Side-chain preferences of a nanobody directed at cyclic pyranopterin monophosphate synthase

A glutamate on one strand of cyclic pyranopterin monophosphate synthase, an enzyme of molybdenum cofactor biosynthesis, stood out in this site, because neighbouring residues of the starting nanobody's CDR2 both packed against it and hydrogen-bonded to it through their backbone. CDR1 and CDR3 lay on nearby strands, while the framework met the target's C-terminal tail.

Target sequence: MELTHFDKDGNARMVDVGHKAITDRMAVAEGFITVNETIYKRIEEGTMKKGDVLSVAQLAAIMGAKQTSQLIPLCHPLALTKVDVHCQLVPDTWQIKITAMVKTRGQTGVEMEALTAVHVGLLTIYDMCKAVDKGMVIGPIYLVEKDGGKSGHFIRREAVDRNIHR

Starting nanobody: EVQLVESGGGLVQPGGSLRLSCAASDYIFAFNAIGWYRQAPGKGREFVAAIYILGGTEYADSVKGRFTISRDNSKNTVYLQMNSLRAEDTAVYYCAAIINALRRYDYWGQGTQVTVSS

Backbone model:
Amino acid sequence: MELTHFDKDGNARMVDVGHKAITDRMAVAEGFITVNETIYKRIEEGTMKKGDVLSVAQLAAIMGAKQTSQLIPLCHPLALTKVDVHCQLVPDTWQIKITAMVKTRGQTGVEMEALTAVHVGLLTIYDMCKAVDKGMVIGPIYLVEKDGGKSGHFIRREAVDRNIHR
Amino acid sequence: EVQLVESGGGLVQPGGSLRLSCAASDYIFAFNAIGWYRQAPGKGREFVAAIYILGGTEYADSVKGRFTISRDNSKNTVYLQMNSLRAEDTAVYYCAAIINALRRYDYWGQGTQVTVSS
């Protein structure tokens, strides 16, 4: 019921995870940046080149996952066993999607690492394109799926519609 | 360009089996949830099964125990194994990729017909 990052005196604290089992833990996050047609087309054309915007964003996202505990002060440092990042063009809405899947074998989850990866990747796209248009919108960004640990499997279920009528 | 192609539909007797495939032209399946839906004549599309990025699965109550969804990322393909087929399973079956988890069903295949009859 209560927030776990405060002690009984109201001071910030890292949660003690030393008693938790070492298990395989995975998380997936995704997020979007909305650009304009000009930026979208330039990014699309650039994917035919070595070192394009999306390749730089992918590398930045991987670095972001690895730096999570340095950015989010109460997160535990974790040894990541896998960081997969994918950038995808979404033409219907002039968006770029970043998906990050992170794995560890450890005592706490990697939700924050997946979320941080997406944030840093999207910030990198913004930075590289802002000379053309500063009006880009980052978001939404959210956890999609998580597996491992005591809380089990989380799936963002609103993505699955049981009844589609159009 | 995202293309989803269903295959494996056909005519089958009650109690029979079919395996549907959904293939993509790129690595979309490794990074997106994939769902199977079906539409009988005069009805809306109904959910059948889904497989999520980390391998979690979900089934409609009407198909639990009879249908199994699986994924082969090396072939960029999702399968729906349909056993113990009944007349009421007759429908066009569609696969869909969920690109935005806050919006439902962003990309759809053209569908494959499954007909269960004597």
């Amino acid at each position: 019921m209560e927030l776990t990052h405060f002690d009984k005196d109201g001071n910030a604290r890292m949660v003690d995870v030393g008693h938790k089992a070492i298990t395989d833990r995975m998380a997936v996050a995704e997020g979007f940046i909305t650009v304009n047609e000009t930026i979208y087309k330039r990014i699309e054309e650039g994917t035919m080149k070595k070192g394009d915007v999306l390749s730089v964003a992918q590398l930045a996202a991987i670095m972001g996952a690895k730096q999570t505990s340095q950015l989010i002060p109460l997160c535990h440092p974790l040894a990541l066993t896998k960081v997969d990042v994918h950038c995808q063009l979404v033409p219907d809405t002039w968006q770029i999607k970043i998906t990050a899947m992170v794995k560890t074998r450890g005592q706490t989850g990697v939700e924050m690492e997946a979320l941080t990866a997406v944030h840093v990747g999207l910030l990198t796209i913004y930075d590289m394109c802002k000379a053309v248009d500063k009006g880009m919108v980052i978001g939404p960004i959210y956890l999609v799926e998580k597996d491992g640990g005591k809380s089990g499997h989380f799936i963002r279920r609103e993505a699955v519609d049981r009844n589609i009528h159009r | 360009e995202v293309q989803l192609v269903e295959s494996g539909g056909g005519l089958v007797q009650p109690g029979g089996s079919l395996r549907l495939s959904c293939a993509a032209s790129d690595y979309i399946f490794a990074f997106n949830a994939i769902g199977w839906y079906r539409q009988a004549p005069g009805k809306g599309r109904e959910f059948v099964a889904a497989i999520y990025i980390l391998g979690g699965t979900e089934y409609a109550d009407s198909v639990k125990g009879r249908f199994t969804i699986s994924r082969d990322n090396s072939k960029n393909t999702v399968y729906l194994q349909m056993n113990s087929l009944r007349a009421e399973d007759t429908a066009v079956y569609y696969c869909a990729a969920i690109i935005n988890a806050l919006r439902r069903y962003d990309y759809w295949g053209q569908g494959t017909q499954v007909t269960v009859s004597s």

All structures and outcomes described here were computed, not measured. Residues are numbered sequentially along each chain, without an antibody scheme, which makes the target's glutamate E145. Replacements were always in the nanobody, and each mutant was compared with the parent, the best design up to that point.

(1) N100V and R104W altered CDR3, where N100 had packed on target F32 and hydrogen-bonded to Y142, and R104 had grazed the tail. Following these replacements, the target was predicted to be bound more weakly than by the parent. V100 packed on target E30, Y142, V144, R156 and A159, and W104 on Q95. However, the neighbouring I99 and A101 lost backbone hydrogen bonds to target K97, E30 and A159, suggesting that the new packing displaced the loop.

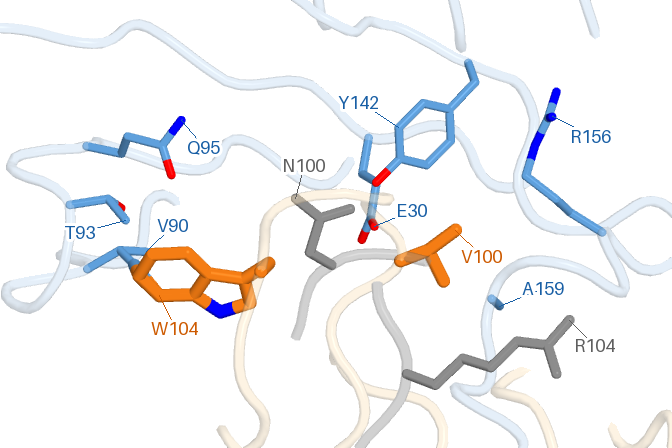
N100V and R104W near target E30, Q95 and Y142, with old side chains gray, new ones orange and target residues blue. Here and below, any dashes link polar atoms that lie close in one sampled model; the text counts only contacts that most of the models share.

(2) I34M changed a residue with no steady target contact, and Y52G removed a ring that had packed on target E145, I155 and V160. Relative to the parent, this mutant was expected to bind about the same, and it was not kept. M34 stayed clear of the target and G52 hardly reached it. New packing by A101 and L102 on target A159 and E158 may have offset the missing ring.

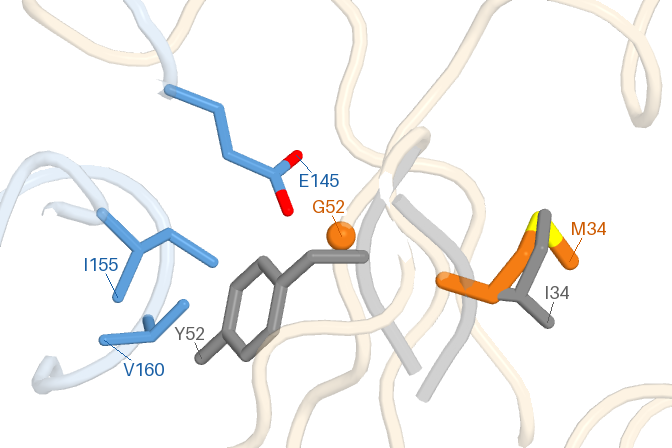
Y52G and I34M, with target E145, I155 and V160.

(3) G55L and I99L replaced a glycine lying lightly against target E145 and an isoleucine whose backbone bonded to target K97. With this pair, predicted binding came out far weaker than for the parent. No reliable pose emerged, so contacts could not explain the result. Glycine permits turn conformations that leucine disfavours, but either replacement could have been responsible.

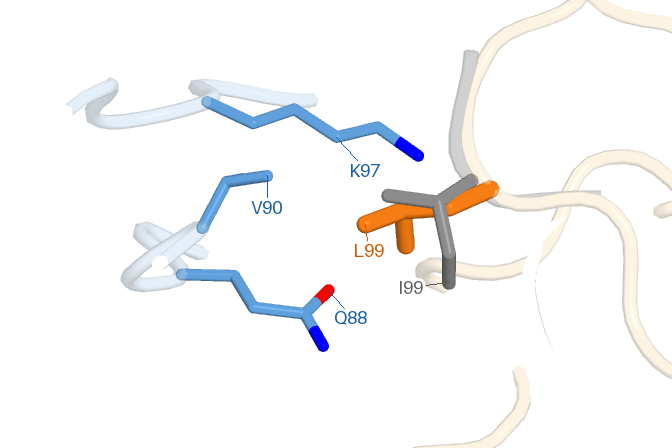
I99L, with target Q88, V90 and K97.

(4) Y52R exchanged the ring lying on target E145, I155 and V160, while A101I enlarged a residue that packed on target Y142 and made backbone bonds to E30, Y142 and A159. In modelled binding, the pair left the nanobody on par with the parent, which was retained. R52 bonded to the backbone of target R156 but approached the like charge of R162. I101 added packing on target V144 and E158 while keeping only the bond to Y142. Gains and losses apparently cancelled.

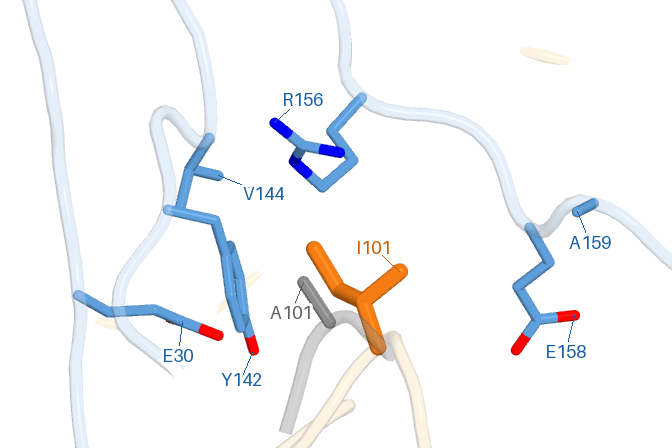
A101I, with target E30, Y142, V144 and A159.

(5) L54I and E58D were conservative CDR2 replacements. L54 had packed on target M26, A27, V28, M101, E145 and K146, and E58 had formed a salt bridge with R157. The prediction for this mutant was an improvement, and it became the parent. I54 kept the backbone bond to target E145 and traded A27 and M101 for D147, while D58 preserved the salt bridge. Earlier branching or a shorter acid may have fitted more closely, though the effects were not separated.

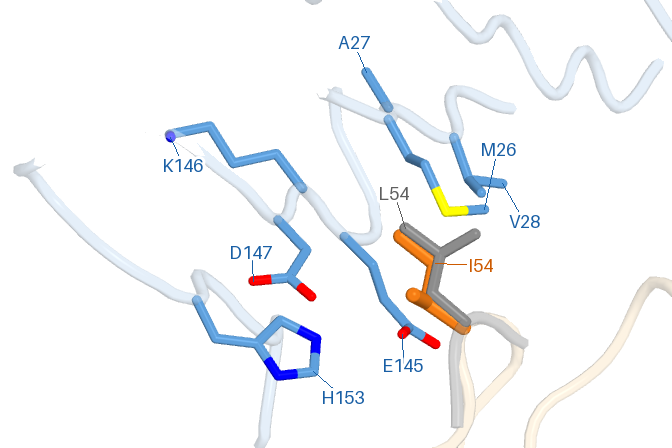
L54I, with target M26, V28, E145, K146 and D147.

(6) The nanobody was next changed by I54P and Y59E. I54 had packed between target M26 and K146 and bonded to E145 through its backbone, whereas Y59 had only brushed target R162. What followed was a severe impairment of predicted binding, with no dependable pose. Proline lacks an amide hydrogen and restricts the backbone, which could have disrupted the turn against E145, although Y59E may have contributed.

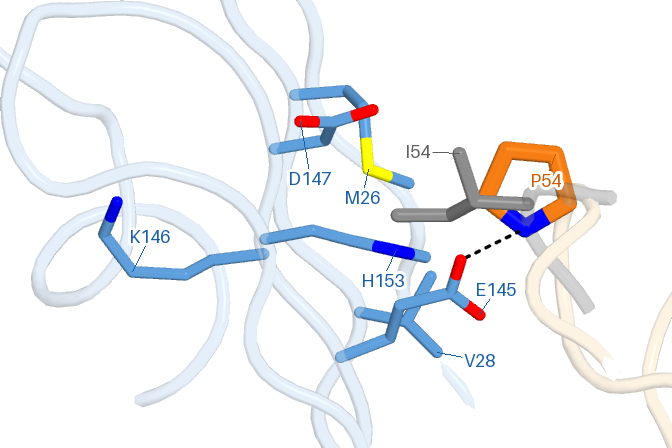
I54P, with target M26, V28, E145 and K146.

(7) I99V, N100Q and R104K changed the backbone partner of target K97, the asparagine touching F32 and Y142, and an arginine then resting on D161. After these replacements, the target was expected to be bound less well than by the parent. V99 kept its bond and reached target V90, and K104 still lay on D161. Q100 stayed on target F32 without bonding to Y142, a possible cost of its extra length.

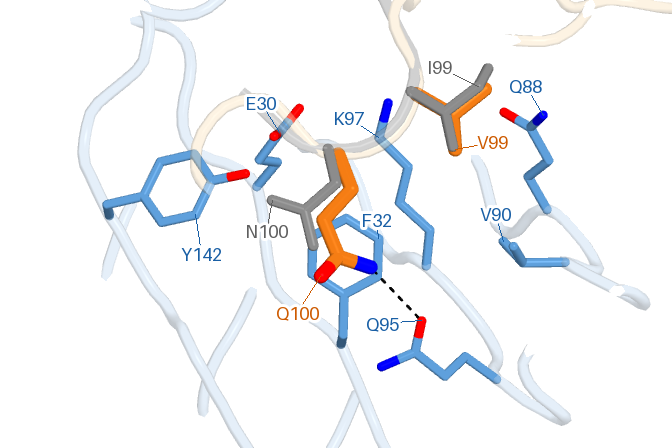
I99V and N100Q, with target F32, V90, K97 and Y142.

(8) F31W enlarged a CDR1 ring lying on target D84, H86 and T99, and R104G removed the side chain resting on target D161. Relative to the parent, this mutant was predicted to bind better, and both replacements were carried forward. W31 covered the same residues, G104 only skimmed target A159, and A101 gained packing on target R156. The broader indole may have covered the strands more fully, or glycine may have let CDR3 settle.

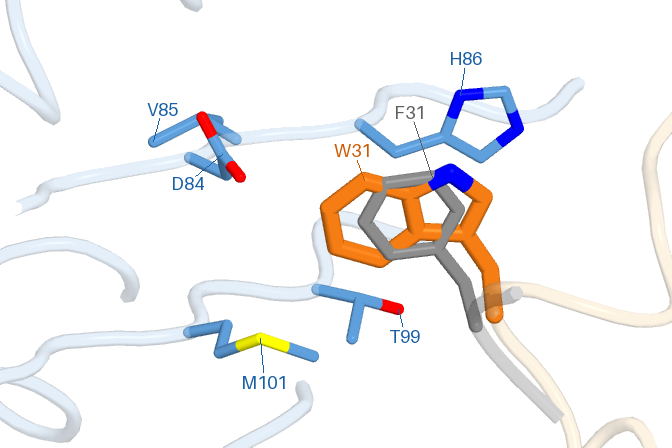
F31W, with target D84, H86 and T99.

(9) I53S and I99Y replaced isoleucines whose backbones bonded to target E145 and K97, respectively; I53 had also packed on target V28. With these replacements, computed binding came out much weaker than for the parent. The mutant could not be placed with confidence, leaving the cause open. Serine would offer V28 little hydrophobic surface, and tyrosine might have crowded CDR3.

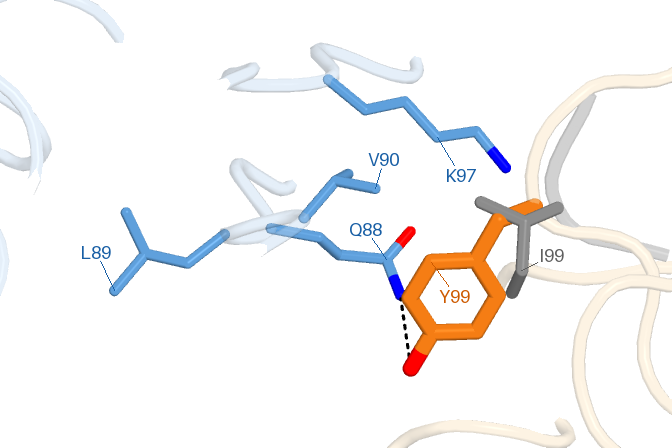
I99Y, with target Q88, V90 and K97.

(10) W31H and L102I altered the indole on target D84, H86 and T99 and the leucine on target P140, Y142 and R156. In terms of predicted binding, they made the nanobody far inferior to the parent. H31 touched only target H86, and I102 no longer reached R156. N100 and A101 also lost hydrogen bonds to target Y142 and E30. The smaller, more polar ring probably covered too little surface, but the disturbance in CDR3 may have mattered as well.

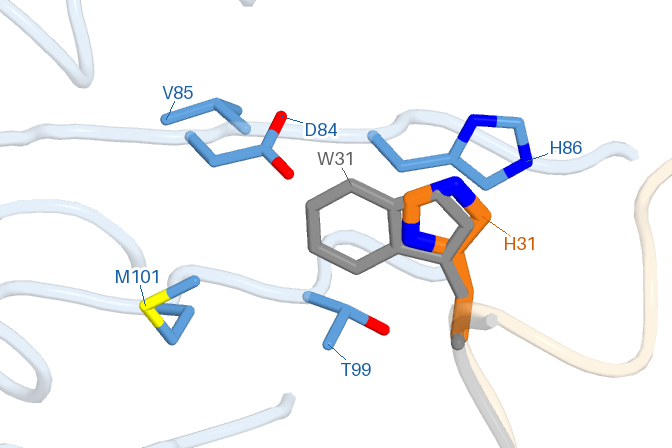
W31H, with target D84, H86 and T99.

(11) I54V, I98W and Y107A were combined. I54 had packed on target M26, V28, E145, K146 and H153, while I98 and Y107 had made only glancing contacts. The modelled result was a regression from the parent. V54 kept its backbone bond and touched target M101 but lost V28, K146 and H153. W98 packed on target A159 and V160, and A107 made no steady contact. Valine may have been too small for its patch, a loss that the tryptophan evidently did not repay.

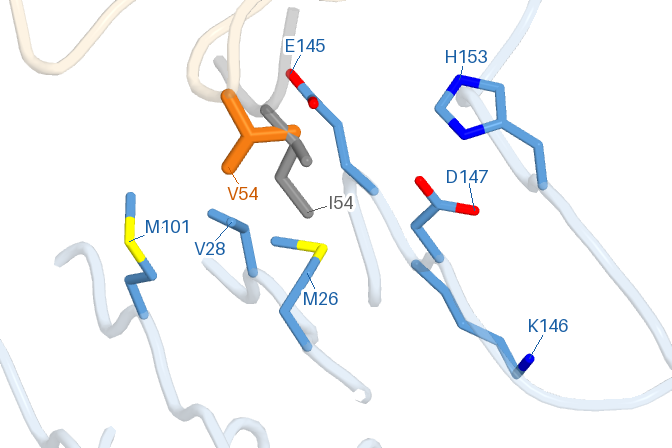
I54V, with target M26, V28, M101, K146 and H153.

(12) I54L restored the original leucine on that patch, and Y105V replaced a tyrosine that had packed on target V90 and D92 and hydrogen-bonded to D92. No net effect on predicted binding followed, so the parent stood. L54 kept the bond to target E145 and exchanged K146 and H153 for M101, while V105 lost contact altogether. Leucine and isoleucine thus seemed nearly interchangeable, and the tyrosine dispensable, unless the effects offset each other.

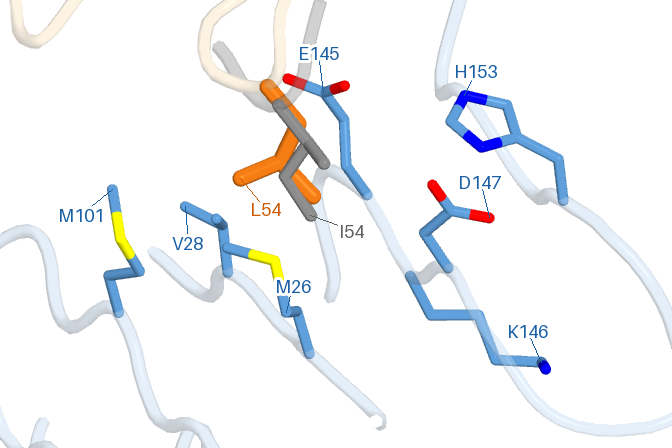
I54L, with target M26, V28, M101 and E145.

(13) I53L, I99K and Y105T changed the residues that had met target V28 and E145, K97, and V90 and D92, respectively. Following these replacements, the target was predicted to be held more weakly than by the parent. L53 added packing on target M101, K99 formed a salt bridge with target D92, and T105 lost the tyrosine's contacts. L102 also left target R156. The salt bridge may have been worth little, since the lysine lay near the like-charged target K97.

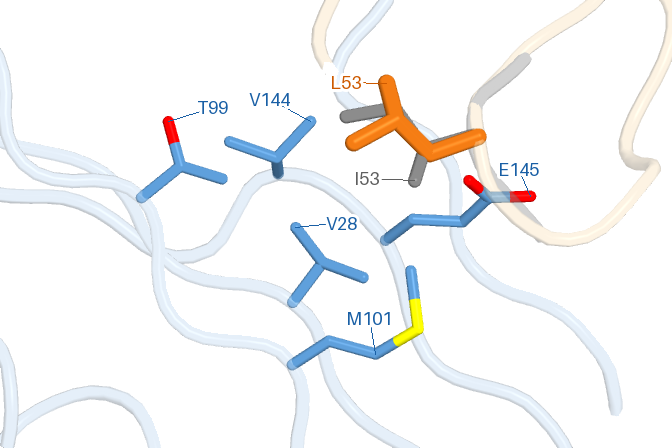
I53L, with target V28, M101 and E145.

(14) I98E and I99R placed charges where I98 had lightly touched target K97, A159 and V160 and I99 had bonded to K97. Relative to the parent, the mutant was predicted to bind worse. R99 kept that backbone bond and paired with target D92, but E98 found no salt bridge, and A101 lost its backbone bond to target A159. Again, pairing with D92 seemed insufficient, perhaps because the charges unsettled CDR3.

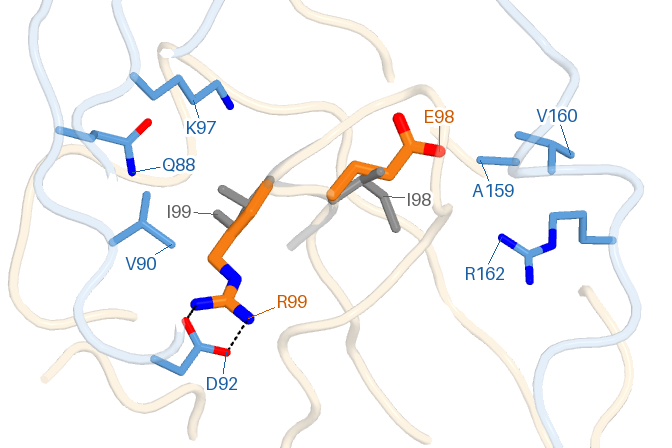
I98E and I99R, with target D92, K97, A159 and V160.

(15) I54L, D58E and G104R reverted the residues on the target's M26 patch, at R157 and beside A159, leaving F31W as the only difference from the start. With these reversions, modelled binding came out weaker than for the parent. L54 lost target H153 and gained M101, E58 kept the salt bridge, and R104 only grazed target R162 and R166. W31 alone therefore did not account for the parent's advantage. Because I54L had been tolerated in mutant 12, positions 58 and 104 were the likelier causes, with R104 possibly repelled by the tail's arginines.

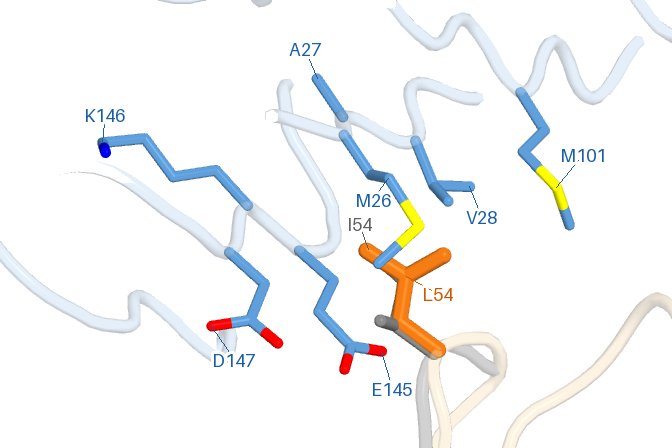
I54L, with target M26, V28, M101 and K146.

(16) I34M was combined with A101L and L102V. I34 had made no steady contact, A101 had packed on target Y142 and R156 with backbone bonds to E30, Y142 and A159, and L102 had lain on P140, Y142 and R156. In terms of computed binding, the mutant was superior to the parent, which it replaced. L101 added target V144 and kept the bonds to Y142 and A159, unlike I101 in mutant 4, which had lost the latter. V102 touched only target Y142, M34 remained out of contact, and the framework's R45 engaged target I164. Moving bulk from 102 to 101 may have filled this hydrophobic spot better, although no replacement was isolated.

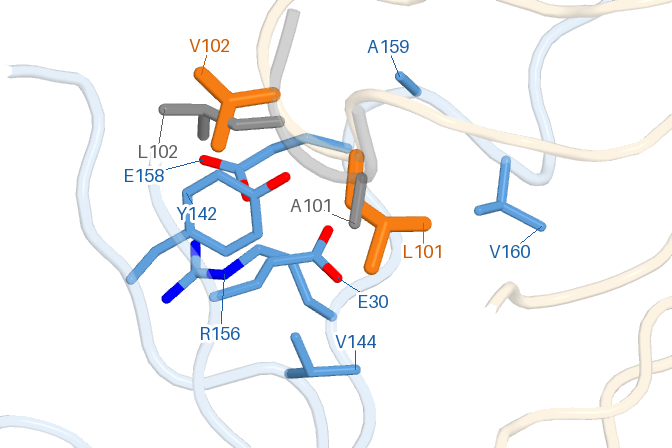
A101L and L102V, with target Y142, V144, R156 and A159.

(17) N32Y and G56Q replaced an asparagine hydrogen-bonded to target Q88 and K97 and a glycine whose backbone bonded to target E145. The prediction was a large regression from the parent. Y32 kept only target Q88. Q56 bonded to target E145 and the backbones of K146 and F154, and packed on H153 and I155. Yet I54 lost target K146 and H153, and G55 lost its bond to E145, suggesting that glutamine made its contacts at the expense of the CDR2 turn.

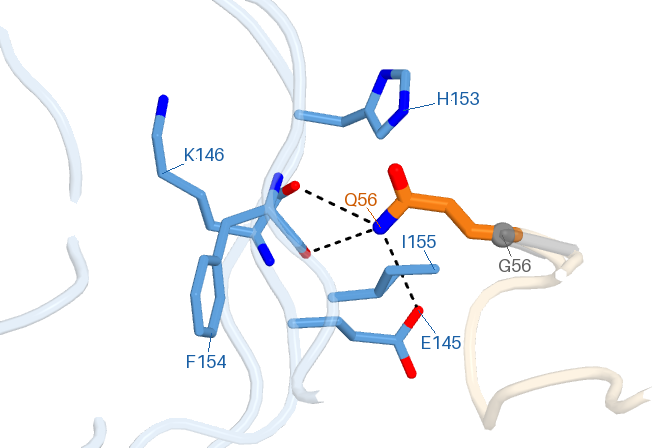
G56Q, with target E145, K146, H153, F154 and I155.

Mutant 16 was the best design overall, carrying F31W, I34M, L54I, E58D, A101L, L102V and R104G. Its interface was modelled with confidence, and it was predicted to bind far better than the start.

Final nanobody: EVQLVESGGGLVQPGGSLRLSCAASDYIFAWNAMGWYRQAPGKGREFVAAIYIIGGTDYADSVKGRFTISRDNSKNTVYLQMNSLRAEDTAVYYCAAIINLVRGYDYWGQGTQVTVSS

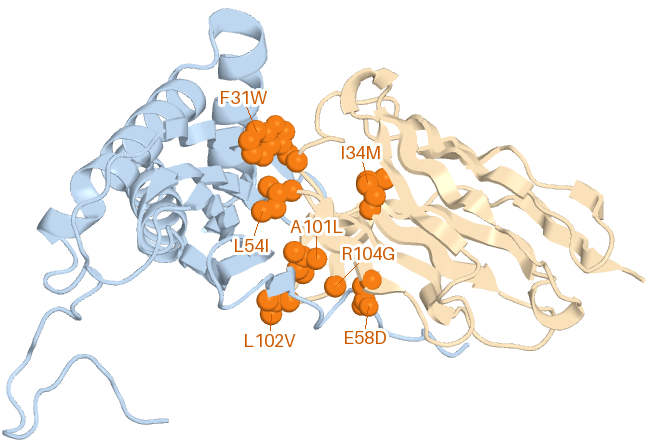
The whole final complex, with the target pale blue, the nanobody pale orange and side chains differing from the start as orange spheres.

The predictions favoured a binder that presented the backbone of CDR2 residues 53–56 to target E145, with isoleucine at 53, isoleucine or leucine at 54 and glycines at 55 and 56. They also favoured a large aromatic at 31 over target D84, H86 and T99, and a short acid at 58 facing R157. In CDR3, the preferred arrangement was isoleucine at 99 with its backbone bonded to target K97, asparagine at 100 against F32, leucine at 101 against Y142, V144 and R156, valine at 102 and glycine at 104. Framework residues 37, 45, 47 and 108 held the target's tail and were never varied, while the tyrosines at 52 and 105 appeared replaceable.

Since replacements were always tested together, the cautions are also inferences. The predictions disfavoured proline or valine at 54, side chains at 55 or 56, a small polar residue at 31 or 53, tyrosine at 32, and charges at 98 or 99. Added side-chain contacts generally did not help when the loops lost their backbone hydrogen bonds to the target.